Interviewer: The target is a bacterial S-adenosylmethionine decarboxylase proenzyme: MKVLGRHVLTEFYDCNNTVLDSVHQIQEYMEQAARAGGATIIQSVFHTSRPHGVSGVVVIAESHLAIHTWPAYGYAAIDLFTGGEGVDPWRVYAYLKDKLGAGQVSTMEMKRGQLDMPDGEITNKPSGH

The starting design is a 63-residue minibinder: SGPNYLPQDELIEKIKELLNMIKDGASKDDLRKKYKFLYEHTPKNNFLFAAIEEVYEIFIPPQ

Where do they meet?

Designer: Binder helices 1 and 3 lie across the target's strands. Helix 1 covers target I42 through V45 and reaches V59, while helix 3 extends from the loop around target S63, over V57 and H64, to H47. All structures and all verdicts on binding here are computed, not measured.

Interviewer: The starting design is the current lead. Its Q8, in helix 1, only grazes target A61. Is Q8W a favourable replacement?

Designer: No, it is predicted to be strongly unfavourable. The tryptophan rests against target A61 and binder F47 gains target T82, but binder I15 loses target V59. The bulky ring may shift the seating of helix 1.

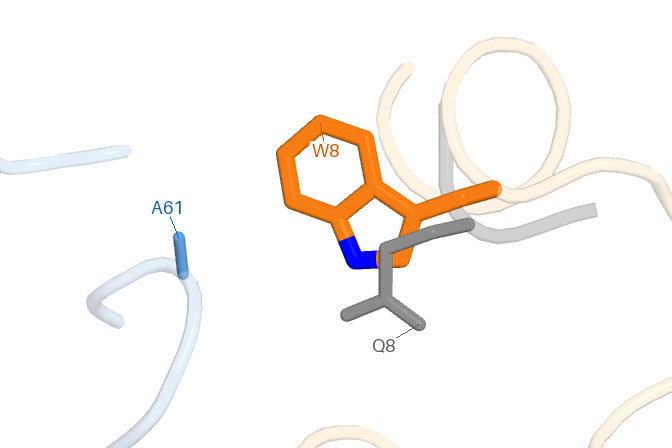
Q8W beside target A61, with the old side chain gray, the new one orange and target residues blue. Each close-up shows one of several predicted models, with close polar atoms joined by dashes; the text goes by what most predictions agree on, which may be fewer bonds.

Interviewer: Binder L48, in helix 3, brushes target I42, V59, I60, A61 and S63. Where does L48K stand against the current lead?

Designer: Behind it in predicted binding. The lysine hydrogen-bonds to the backbone of target A61, and binder L19 gains target V59. That probably cannot repay the cost of placing a charge among mostly nonpolar neighbours.

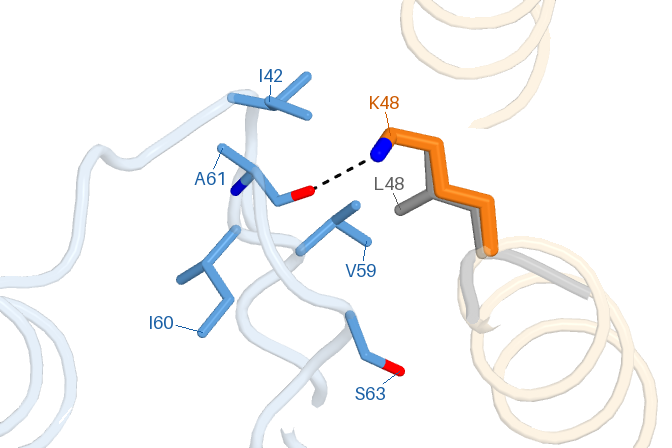
L48K among target I42, V59, I60, A61 and S63.

Interviewer: Binder I22, in helix 1, leans on target V45. Is the effect of I22L on affinity positive, negative or null?

Designer: Strongly negative, as modelled. Leucine still meets target V45, so the contacts don't explain the drop.

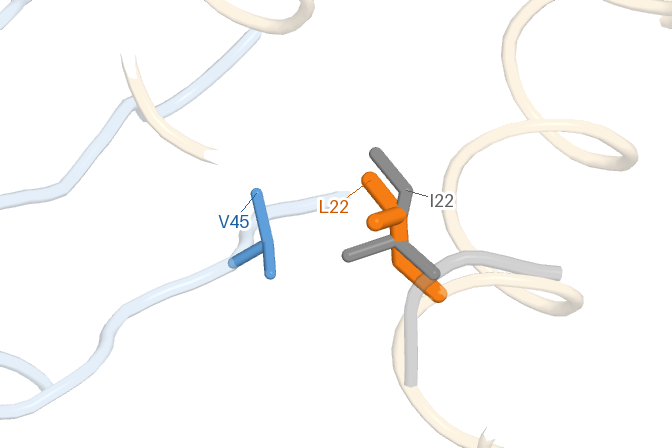
I22L next to target V45.

Interviewer: Binder K16, also in helix 1, lies against target I42. Should K16F be avoided?

Designer: Yes, predicted binding drops sharply. The ring touches target I42 and Q43, while target V59 exchanges binder I15 for L19 as a partner. Helix 1 may settle less well around the ring.

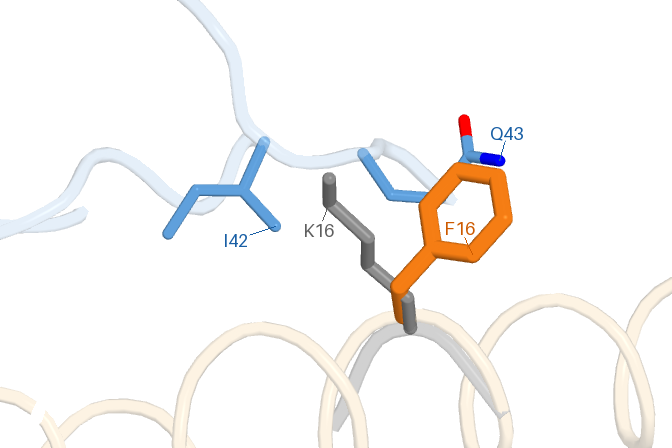
K16F with target I42 and Q43.

Interviewer: Binder F59, in helix 3, covers target V45, F46 and H47. Is F59L a gain or a loss?

Designer: A large predicted loss, and the variant cannot be placed reliably on the target. Leucine is hydrophobic too, but presumably cannot match the ring's broad face.

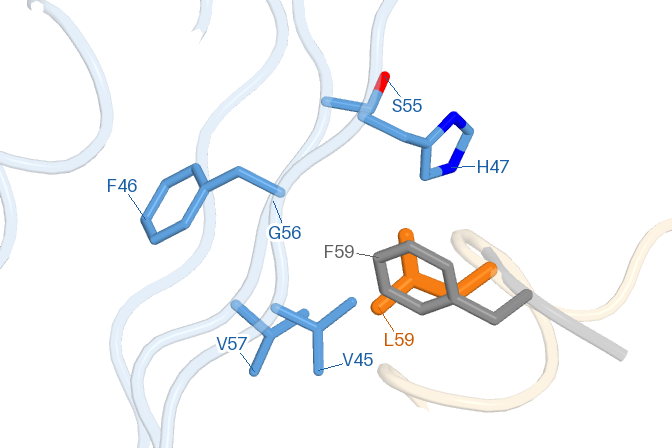
F59L near target V45, F46, H47 and V57.

Interviewer: Binder A51, in helix 3, sits against target V59 and H64. Does A51L improve binding?

Designer: No, computed binding is far worse. Leucine keeps those partners, and the backbone of binder I58 gains a hydrogen bond to target H47. But binder I15 loses target V59, binder L19 loses target S44, and binder K23 loses its hydrogen bond to target Q43. The extra bulk seems to lever helix 1 away.

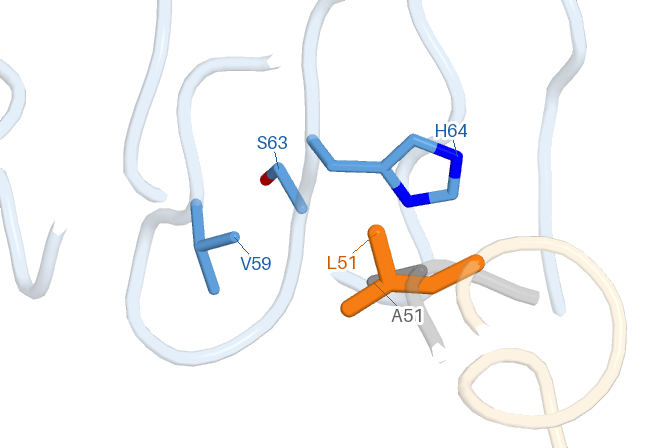
A51L with target V59, S63 and H64.

Interviewer: Back to binder F59, over target V45 through H47. Is F59H favourable?

Designer: No, the prediction is very unfavourable, with no dependable bound arrangement. Histidine keeps a flat ring, but it is probably too small and polar for this patch.

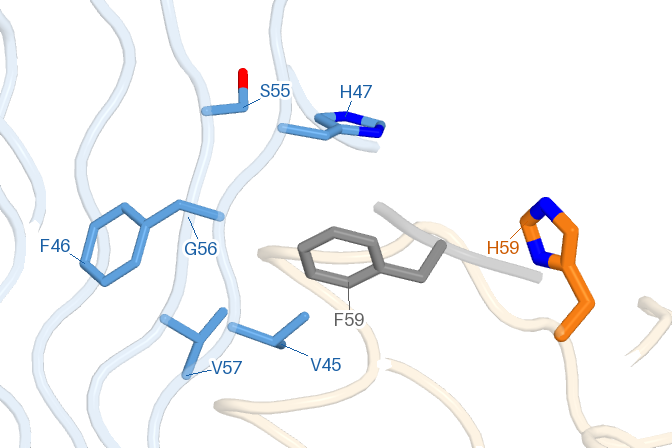
F59H laid onto the earlier design's pose, near target V45, F46 and H47.

Interviewer: F59A leaves only a methyl group facing that patch. Where does it stand?

Designer: Far behind the current lead in predicted binding, and its placement is uncertain. All three replacements suggest that this position needs a large, nonpolar ring.

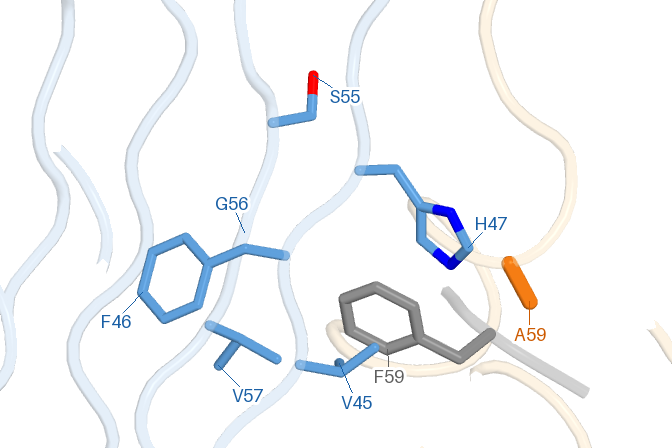
F59A facing target V45, F46, H47 and V57.

Interviewer: The next trial combines F47N, E54W and V55F in helix 3. Binder F47 touches target L4, G5 and G83, and its backbone hydrogen-bonds to target S63. Binder E54 meets target V57, H64 and A66, and binder V55 meets target V57. What is the effect on affinity?

Designer: Strongly negative in the prediction, with no trustworthy structure to read. Two large rings may crowd target V57, but no single replacement can be blamed.

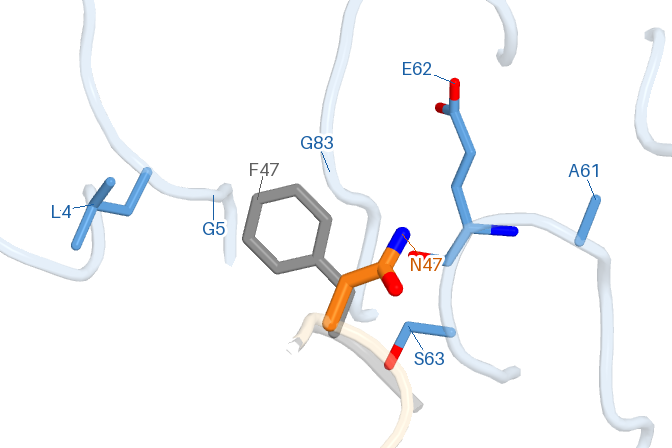
F47N laid onto the earlier design's pose, near target L4, G5, S63 and G83.

Interviewer: Binder N20, in helix 1, hydrogen-bonds to target Q43. Should N20D be avoided when combined with F47P and E54K, at the positions just described?

Designer: Yes, expected binding falls steeply, and the binder's position is unresolved. Altered charges or the lost ring could contribute, but this trial cannot separate them.

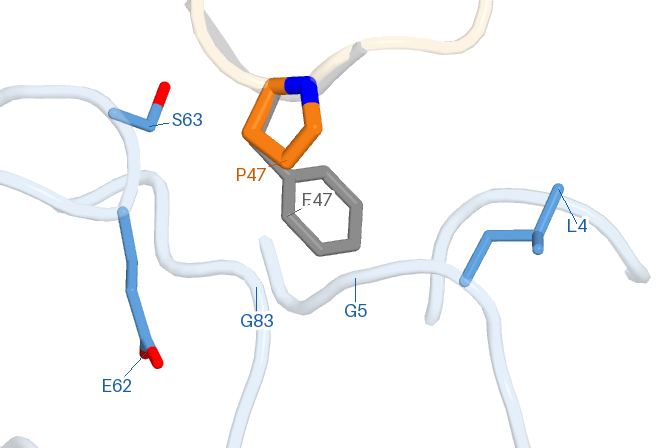
F47P laid onto the earlier design's pose, near target L4, E62, S63 and G83.

Interviewer: Binder L19, in helix 1, nestles against target Q43, S44 and V45. Is L19N a gain or a loss?

Designer: A heavy predicted loss, without a reliable complex. Asparagine is similar in size, so its polar amide is the likely problem.

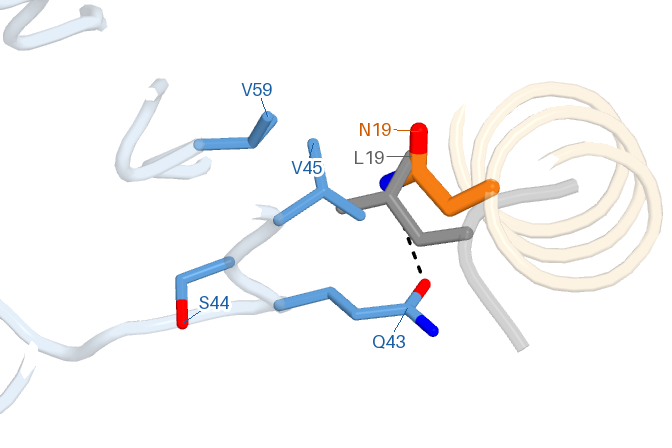
L19N beside target Q43, S44, V45 and V59.

Interviewer: Does L19Y, against that same strand, improve binding?

Designer: No, modelled binding is much worse, and again no placement is convincing. Tyrosine is probably too large, so this spot seems to select for both size and nonpolar character.

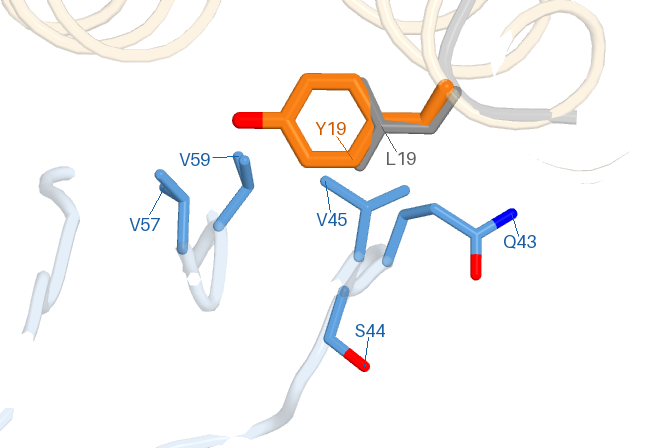
L19Y among target Q43, S44, V45, V57 and V59.

Interviewer: Is A51M, a flexible side chain where alanine meets target V59 and H64, favourable?

Designer: No, it is computed to be highly unfavourable, leaving the bound structure in doubt. Together with A51L, it suggests that helix 3 lies too close to the target here for a large side chain.

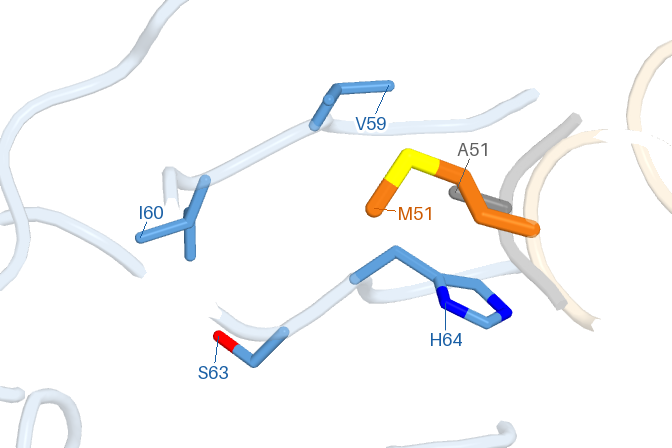
A51M near target V59, I60, S63 and H64.

Interviewer: Binder P61, in the tail after helix 3, has no lasting contact with the target. Where does P61A stand?

Designer: Ahead in predicted binding, so it becomes the current lead. Alanine makes no steady contact either, so the contacts offer no explanation. Removing proline might let the backbone relax near binder F59.

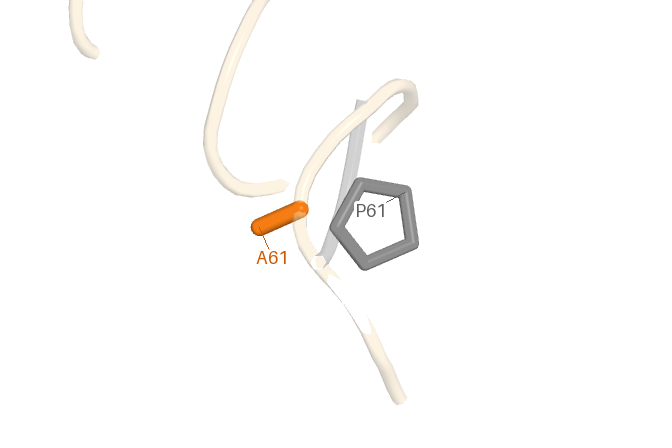
P61A, with no target residue close enough to be drawn.

Interviewer: In this lead, binder E54 touches target H64 and A66 and lies near the negatively charged target D79. Is the effect of E54T positive, negative or null?

Designer: Positive for predicted affinity, and it joins P61A in the current lead. Threonine rests against target H64 and hydrogen-bonds to it, though binder I58 loses target H47. The gain plausibly comes from that bond and from removing repulsion between two carboxylates.

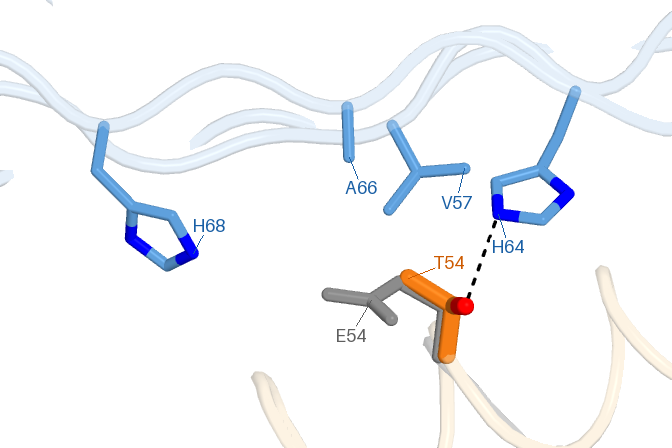
E54T with target V57, H64, A66 and H68.

Interviewer: Binder P43 and N45 are loop residues without steady target contacts. Binder F47 now touches target E62 and G83, with its backbone bonded to target S63. Should the combination of P43D, N45E and F47P be avoided?

Designer: No, it boosts predicted binding, and all three enter the current lead. The acidic residues make no steady contacts, and proline keeps just the backbone hydrogen bond to target S63. Proline may suit the start of helix 3, but the credit belongs to the group. F47P also appears in an earlier losing combination, so a group's result is no verdict on each member.

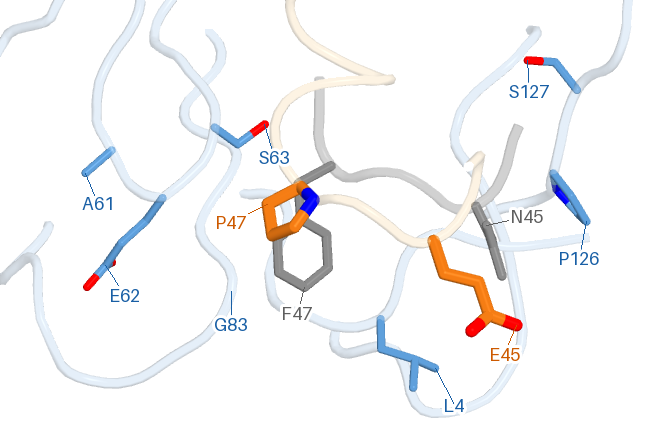
F47P and N45E near target L4, E62, S63, G83, P126 and S127.

Interviewer: Binder K16 still lies against target I42, while binder K44 and Q63, in loops, have no regular partners. Are K16F, K44I and Q63K together a gain or a loss?

Designer: A large predicted loss, so the current lead stays. Binder F16 meets target I42 and Q43, binder I44 reaches target L4, and binder K63 finds no steady partner. Binder L19, P47 and L48 gain target V59, G83 and A61, respectively. However, the backbone bond to target S63 disappears, and binder V55 leaves target V57. These losses may outweigh the added packing. K16F is a suspect because it also fares badly alone, but the others may contribute.

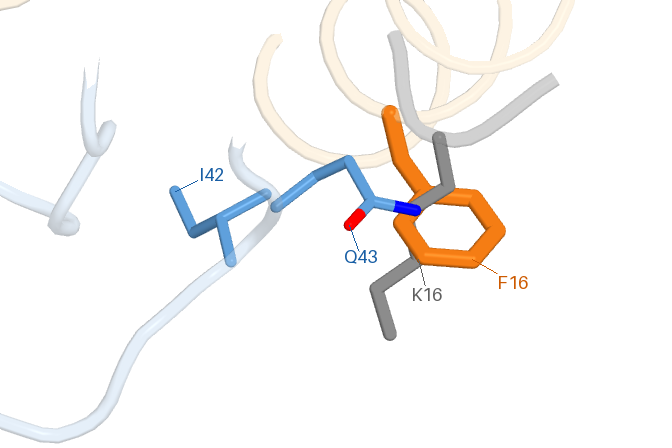
K16F beside target I42 and Q43.

Interviewer: Which design is best overall?

Designer: The one carrying P43D, N45E, F47P, E54T and P61A. It is predicted to bind far better than the start, with a confidently modelled interface. Its sequence is: SGPNYLPQDELIEKIKELLNMIKDGASKDDLRKKYKFLYEHTDKENPLFAAIETVYEIFIAPQ

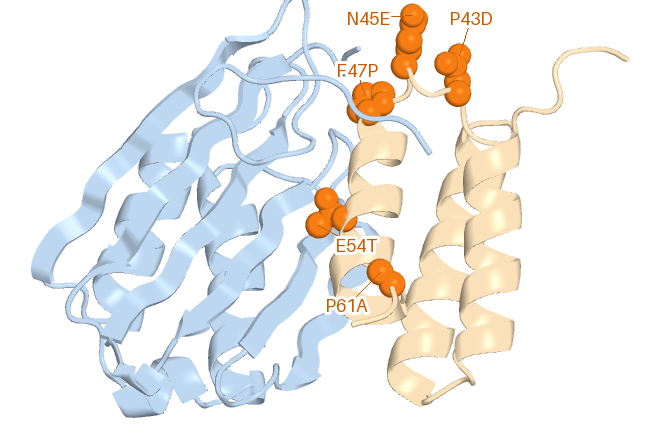
The whole final complex, with the target pale blue, the binder pale orange and side chains that differ from the start as orange spheres.

Interviewer: What does this target want from a binder?

Designer: The predictions favour a closely fitted nonpolar face over target I42, V45, V57 and V59. On the binder, that means leucine at 19, isoleucine at 22, a small alanine at 51 and phenylalanine at 59, supported by I12, I15, L48, V55 and I58. Lysine is preferred to phenylalanine at 16.

Hydrogen bonds border that face: binder N20 and K23 to target Q43, binder K23 to the backbone of target S44, and the backbone of binder P47 to target S63. At binder 54, a small, neutral side chain that bonds to target H64 is favoured over an acid near target D79. Alanine at binder 61 also helps, as do binder D43, E45 and P47 taken together.

The predictions argue against bulk at binder 8, 16 and 51, a positive charge at 48, polar or oversized residues at 19, smaller residues at 59, and even leucine at 22. Added contacts often accompany weaker predicted binding here, so preserving the existing fit comes first.